The target is a DsrE family protein from Thermodesulfobium: MAKKAFIALTSGPDNPEKVIGAFIMANAAFAMDYEVTMWLQSGGVFTAVKGMFERITYKDYDPLEIYVKNFIEQGGKFYLCVCASKARNITEKDLVSNAQIVGAGRAMLDISESDLVMFY

The starting nanobody, numbered sequentially along its chain: QVQLVESGGGLVQAGGSLRLSCTASGYTIRHFTLAWYRQAPGKERELVAAIDSDGSTNYADSVKGRFTISRDNTKNTVSLQMDSLKPEDTAVYYCNAGYKFKYTDRTLNFWGQGTQVTVSS

The two are predicted to dock like this:
């Protein structure tokens, strides 16, 4: 019954416009009463890391810090790729709330149950 | 979740001063517009002072020259220095933090519990 949106984000500090774009679409999905899961891979894992997402900005866009806070307040879930996290020495203690490190099996399960799938 | 906690209220004689403080927890307020509102018994809640993220300030006409709003992003606080207090300043004072997104139809708006200020003649 609940509508589900899955947003994959593979960019981080290397491409802040894509990062913020993903959260703009997450907000649009929330406004349409979707539950939103964000899958973070490659550099995207940094968007859920305390001390890192606060530094991601792009021109006159709203800063990522406020988007991450809003995402959490709206019940959004972050799933971080285990391989990308391990490669970057990221552990559960480094993460914002509603974030957990998982394997590709969880991502594929969530994709299979989602009504909308977007990749950034 | 953001929590805003006010302090510094109390009883003061007319002509006296008080300093209100509001501390945020659960989130940094550096990007927010911060404000103080007040509500006297039987009256509507009214804006007293606001300070934007760039430090720009705005005051109600009734408090200009007497009240000063300031922010300290490192302490995650907003303050209201109230000088030359009058009995008509008696009210519950509320801390507010707001943010309006540019590229999405979303507004964040958080309120404190309020602190009583009573000015006796």
């Amino acid at each position: 019954m609940a509508k589900k949106a899955f947003i994959a984000l593979t960019s981080g500090p290397d491409n802040p416009e894509k990062v913020i774009g993903a959260f703009i679409m997450a907000n649009a999905a929330f406004a349409m009463d979707y539950e939103v899961t964000m899958w973070l891979q490659s550099g995207g894992v940094f968007t859920a890391v305390k001390g890192m997402f606060e530094r991601i900005t792009y021109k006159d866009y709203d800063p990522l810090e406020i988007y991450v806070k809003n995402f959490i307040e709206q019940g959004g879930k972050f799933y971080l790729c285990v391989c990308a996290s391990k490669a970057r020495n990221i552990t559960e203690k480094d993460l914002v709330s509603n974030a957990q490190i998982v394997g590709a099996g969880r991502a594929m399960l969530d994709i299979s149950e989602s009504d909308l799938v977007m990749f950034y | 979740q953001v929590q805003l906690v006010e302090s510094g209220g109390g009883l003061v004689q007319a002509g006296g001063s008080l300093r209100l403080s509001c501390t945020a927890s659960g989130y940094t307020i550096r990007h927010f517009t911060l404000a103080w509102y007040r509500q006297a018994p039987g009256k509507e809640r009214e804006l007293v002072a606001a300070i934007d993220s760039d430090g720009s300030t705005n005051y109600a006409d009734s408090v200009k020259g007497r009240f000063t709003i300031s922010r300290d992003n490192t302490k995650n606080t907003v303050s209201l220095q109230m000088d030359s207090l009058k009995p008509e300043d008696t009210a519950v004072y509320y801390c507010n933090a707001g943010y309006k997104f540019k590229y999405t139809d979303r507004t964040l708006n958080f309120w404190g519990q309020g602190t009583q200020v009573t000015v006796s003649s």

Every structure and binding effect here is a prediction drawn from modelled interfaces, with nothing measured.

What happens with methionine in place of the binder's Tyr27, lysine in place of Phe101 and glutamate in place of Tyr103? The variant is predicted to bind far worse than the starting design, which remains the template, the best design so far. No reliable pose emerges. Tyr27 in CDR1 had rested on the target's Ile66 and Lys69, while in CDR3 Phe101 covered Asp62, Ile66, Tyr67 and Asn70, and Tyr103 met Tyr61. Trading three rings for flexible or charged chains probably costs too much packing.

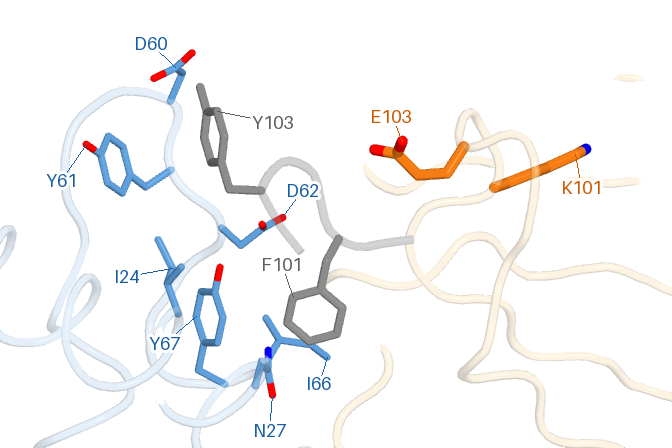
Lys101 and Glu103, laid onto the earlier pose near the target's Tyr61, Ile66 and Tyr67, with old side chains gray, new ones orange and target residues blue. Dashes in these pictures mark polar contacts in a single prediction; the description keeps to bonds found in a majority of the models.

How does serine fare in place of Arg30 in CDR1? Predicted binding hardly changes, and the template stays. Arginine formed a salt bridge with the target's Glu65, whereas serine makes no lasting contact, so that charge pair seems to contribute little.

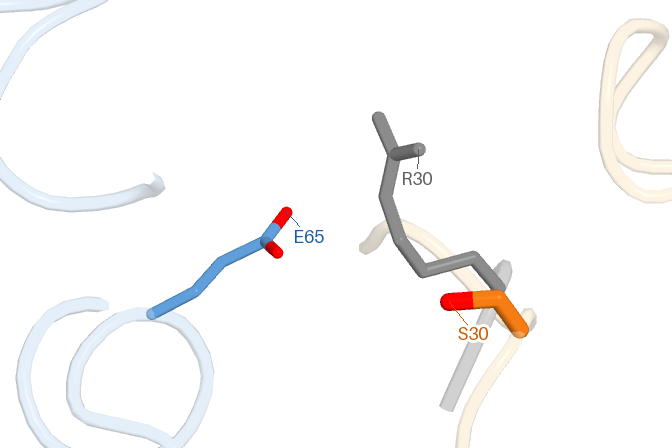
Serine in place of Arg30, with the target's Glu65.

What about glycine in place of Phe101? This step underperforms in silico and is dropped. Glycine only grazes the target's Asp62, giving up the ring's contacts with Ile66, Tyr67 and Asn70. The pose shifts, and the binder's Arg30 and His31 lose their bonds to Glu65, suggesting that the ring helps seat the whole nanobody.

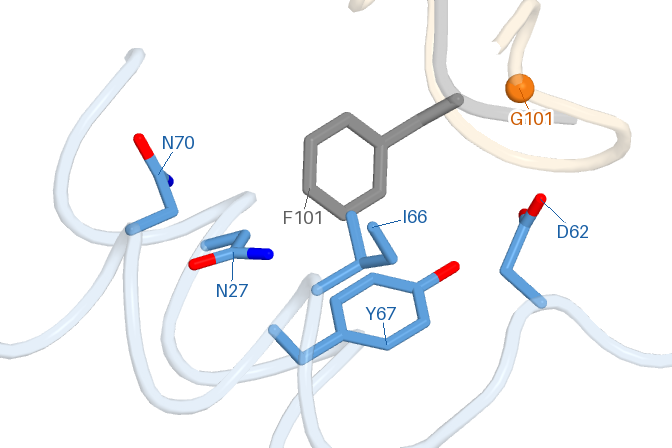
Glycine in place of Phe101, near the target's Asp62, Ile66, Tyr67 and Asn70.

And phenylalanine in place of Gly26 in CDR1? The variant is predicted to bind better and becomes the template. Glycine just brushed the target's Lys69. Phenylalanine lies against Lys69, Ile72 and Glu73, and its backbone hydrogen-bonds to Lys69. The ring likely helps by covering isoleucine and the nonpolar stems of the two charged side chains.

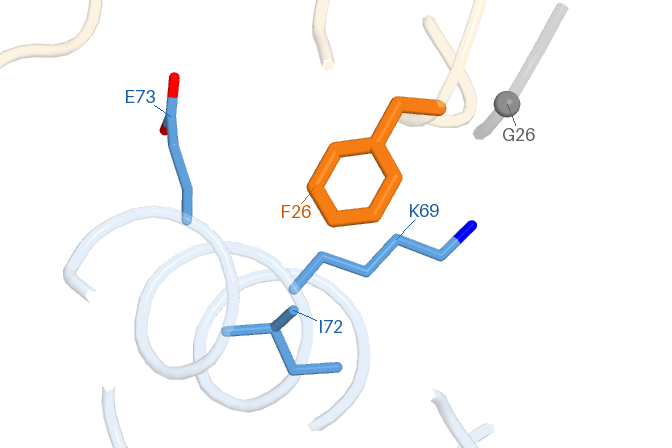
Phenylalanine in place of Gly26, with the target's Lys69, Ile72 and Glu73.

What comes of arginine in place of the binder's Thr28, with tryptophan in place of Phe101? Predicted binding is far worse, so neither is kept. Thr28 had hydrogen-bonded to the target's Glu65 and Lys69. In a shifted pose, arginine meets Asp33 instead, while tryptophan leaves Asp62, Ile66 and Asn70 for Ile24, Asn27 and Ala28, retaining only Tyr67. Either larger side chain could be dislodging the binder.

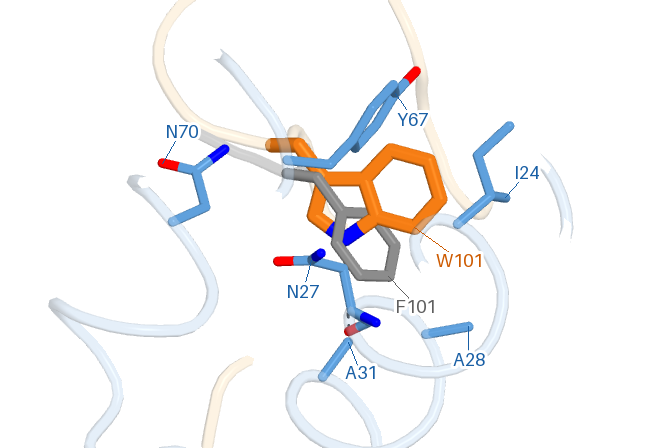
Tryptophan in place of Phe101 near the target's Ile24, Asn27, Ala28 and Tyr67, with the old binder laid onto the new pose.

How about tyrosine in place of His31 in CDR1 and isoleucine in place of Thr104 in CDR3? The pair outperforms the template in silico and replaces it. Tyrosine keeps histidine's contact with the target's Pro63, though not with Ile66. Threonine had reached only Asn27, while isoleucine nestles against Ile24, Ala28 and Tyr67. That hydrophobic match is a plausible explanation, although the two substitutions are not separated.

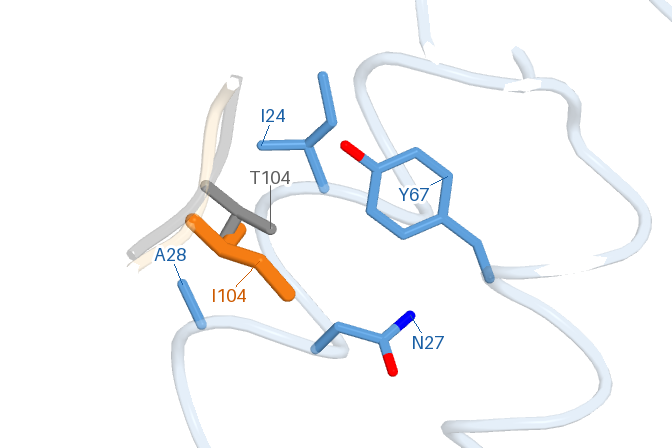
Isoleucine in place of Thr104, with the target's Ile24, Asn27, Ala28 and Tyr67.

What follows from isoleucine in place of the binder's Phe26, phenylalanine in place of Tyr31 and leucine in place of Ile104? The trio is predicted to bind worse and is set aside. Ile26 scarcely reaches the target's Lys69, losing the backbone hydrogen bond along with Ile72 and Glu73. Phe31 adds Glu65 to Pro63, and Leu104 trades Ile24 for Asn27. The retreat at position 26 is the likeliest cause.

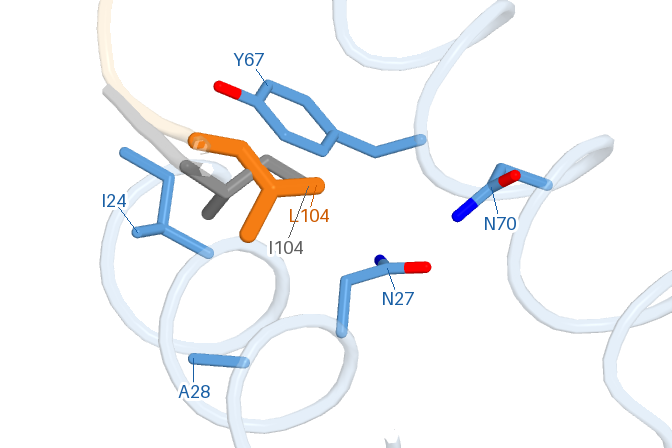
Leucine in place of Ile104, near the target's Ile24, Asn27, Ala28 and Tyr67.

What does tryptophan do in place of Leu108 in CDR3? It underperforms in silico, leaving the template unchanged. Leucine touched only the target's Ile66, whereas tryptophan also reaches Lys69 and Asn70 and hydrogen-bonds to Glu73. However, the binder's Tyr27 and Phe32 both lose Ile66, so the bulky ring may gain its contacts at its neighbors' expense.

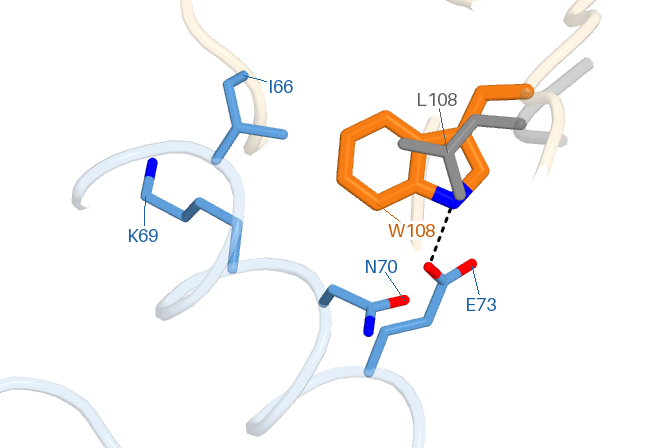
Tryptophan in place of Leu108, with the target's Ile66, Lys69, Asn70 and Glu73.

And phenylalanine in place of the binder's Thr28, with lysine in place of Arg106? This step is predicted to bind far worse and is discarded. Phe28 lies on the target's Glu65, Ile66 and Lys69 without threonine's hydrogen bonds, and nearby Phe26 loses Ile72 and its bond to Lys69. In CDR3, Lys106 merely touches Asn70, where arginine hydrogen-bonded to both Asn70 and Gln74. Crowding in CDR1, lost polar contacts or both could be responsible.

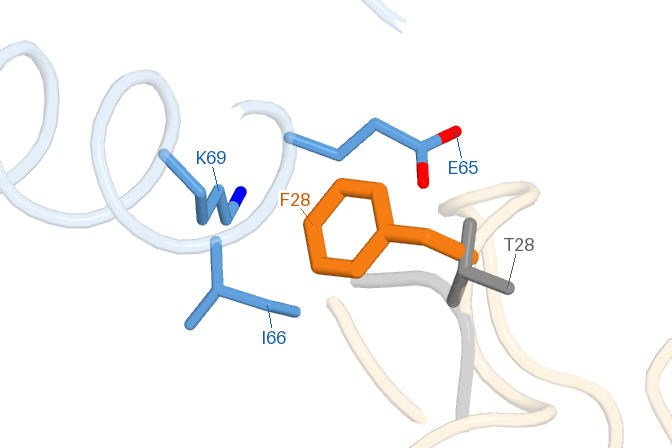
Phenylalanine in place of Thr28, with the target's Glu65, Ile66 and Lys69.

What does glutamate in place of the binder's Tyr103 do alone? The two designs run about level in silico, and the template stands. Glutamate keeps tyrosine's contact with the target's Ile24 but lets go of Tyr61. This ring appears dispensable, which points toward positions 27 and 101 as the trouble in the first step.

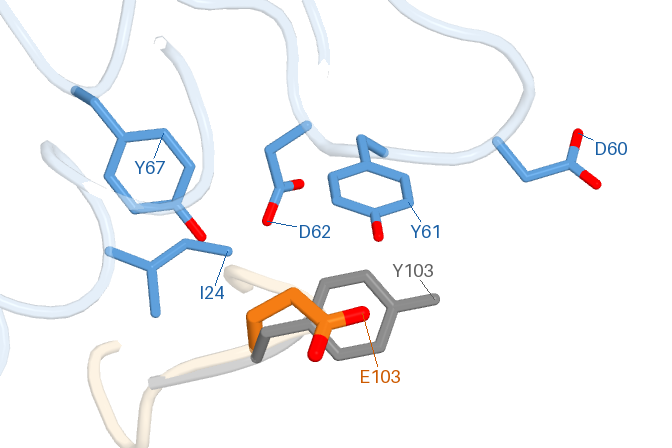
Glutamate in place of Tyr103, near the target's Ile24 and Tyr61.

How does the binder respond to glycine in place of Phe26 and methionine in place of both Phe101 and Ile104? It underperforms by a wide margin in silico, and nothing carries forward. Gly26 retains only the backbone bond to the target's Lys69. Met101 holds Ile66 and Tyr67 but loses Asn70, and Met104 abandons Ile24, Ala28 and Tyr67 for Asn27. Packing thins at all three sites, suggesting that shape matters as well as hydrophobicity.

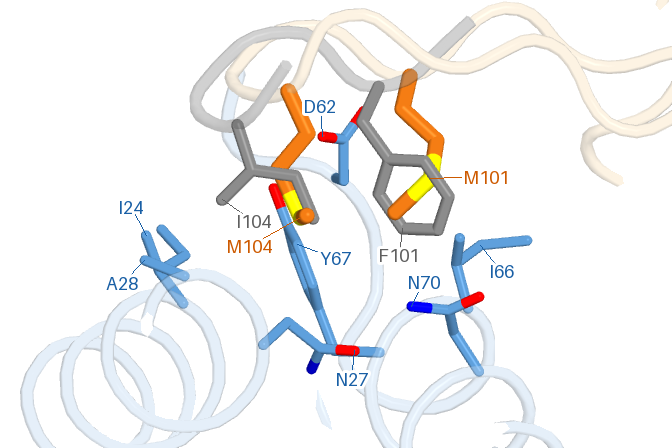
Methionine in place of Phe101 and Ile104, near the target's Ile24, Asn27, Ala28, Ile66 and Tyr67.

What about arginine in place of Gly55 in CDR2? Binding is predicted to stay much the same, as does the template. Neither residue makes steady contact with the target, so the added charge has no evident partner.

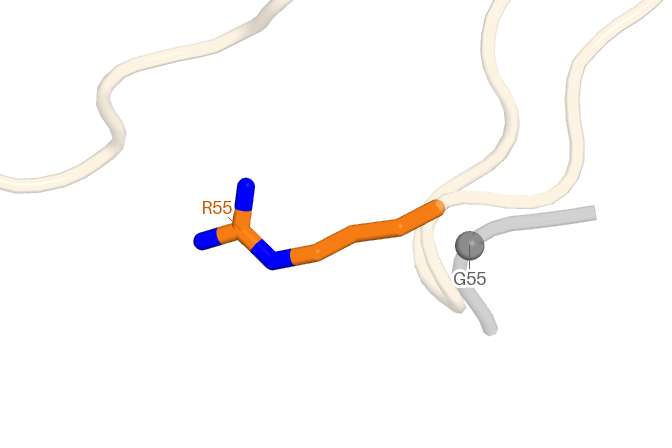
Arginine in place of Gly55, with no target residue close enough to draw.

What is the effect of aspartate in place of Tyr99 in CDR3? Predicted binding falls sharply, and the substitution is rejected. Tyrosine hydrogen-bonded to the target's Asp62 and lay against both it and Ile66, while the variant finds no dependable pose. Aspartate probably removes that packing and sets one negative charge against another.

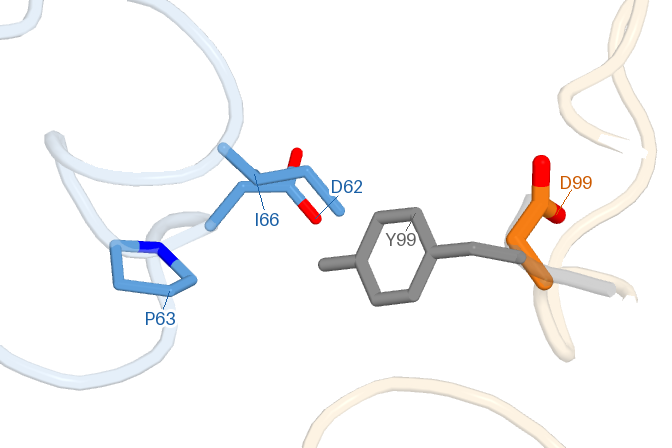
Aspartate in place of Tyr99, laid onto the earlier pose near the target's Asp62, Pro63 and Ile66.

What results from glycine in place of the binder's Phe26, asparagine in place of Thr28 and threonine in place of Ile104? The variant is predicted to bind worse, so the template holds. Gly26 again keeps just its backbone bond to the target's Lys69, and Thr104 falls back to Asn27. Asn28 touches Glu65 without threonine's hydrogen bonds. Giving up two hydrophobic contact sites could account for the decline.

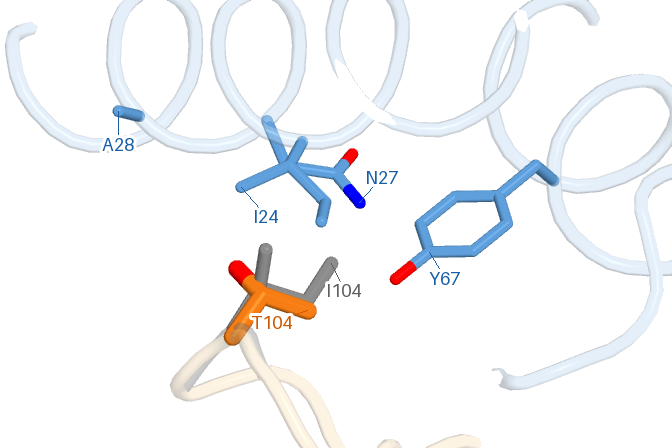
Threonine in place of Ile104, near the target's Ile24, Asn27, Ala28 and Tyr67.

And asparagine in place of both the binder's Thr28 and Gly98, with glutamate in place of Tyr103? This combination outperforms the template in silico and takes over. Asn28 only skims the target's Glu65 and Lys69, while the binder's Tyr31 now lies against Glu65 and hydrogen-bonds to it. Position 98 in CDR3 has no steady target contact before or after, and Glu103 keeps Ile24 but loses Tyr61. Tyr31's new bond may help, but the contacts do not fully explain the gain.

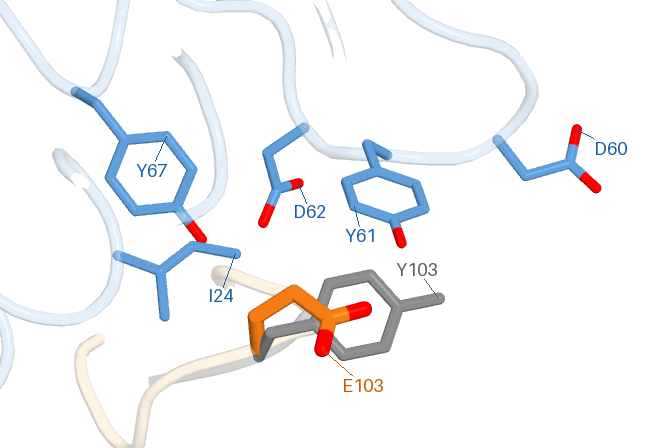
Glutamate in place of Tyr103, with the target's Ile24, Tyr61 and Asp62.

That design is the best overall, with a confidently modelled interface, and is predicted to bind far better than the start. It carries Phe26, Asn28, Tyr31, Asn98, Glu103 and Ile104: QVQLVESGGGLVQAGGSLRLSCTASFYNIRYFTLAWYRQAPGKERELVAAIDSDGSTNYADSVKGRFTISRDNTKNTVSLQMDSLKPEDTAVYYCNANYKFKEIDRTLNFWGQGTQVTVSS

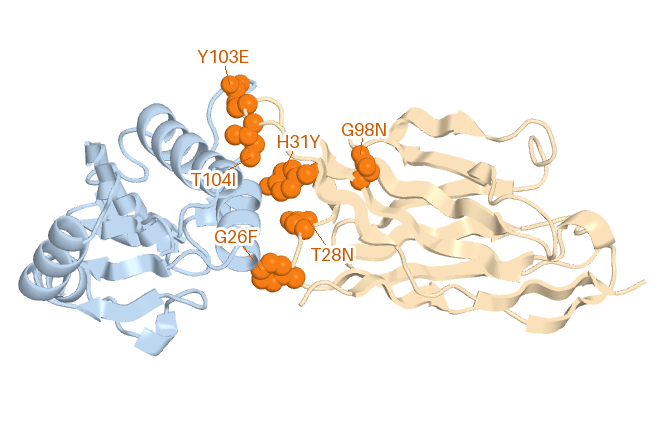
The final complex, with the target pale blue, the binder pale orange and side chains that differ from the start as orange spheres.

The predictions favor a binder that lays aromatic rings along the target's helix from Glu65 to Glu73 and the loop before it. Phe26 covers Lys69, Ile72 and Glu73, Phe101 spans Ile66, Tyr67 and Asn70, and Tyr99 pairs packing with a hydrogen bond to Asp62. Tyr27, Phe32 and Leu108 gather around the target's Ile66. Isoleucine appears to suit position 104, facing the target's Ala28 and Tyr67, while the binder's Tyr31, Lys102 and Arg106 supply hydrogen bonds to Glu65, Asp60 and Asn70, respectively.

Binder positions 30, 55 and 103 tolerate the substitutions tried. The predictions argue against removing the ring at 26 or 101, putting an acid at 99 or enlarging 108 to tryptophan. A small polar residue also looks safest at 28, although bulky ones appear there only alongside other substitutions.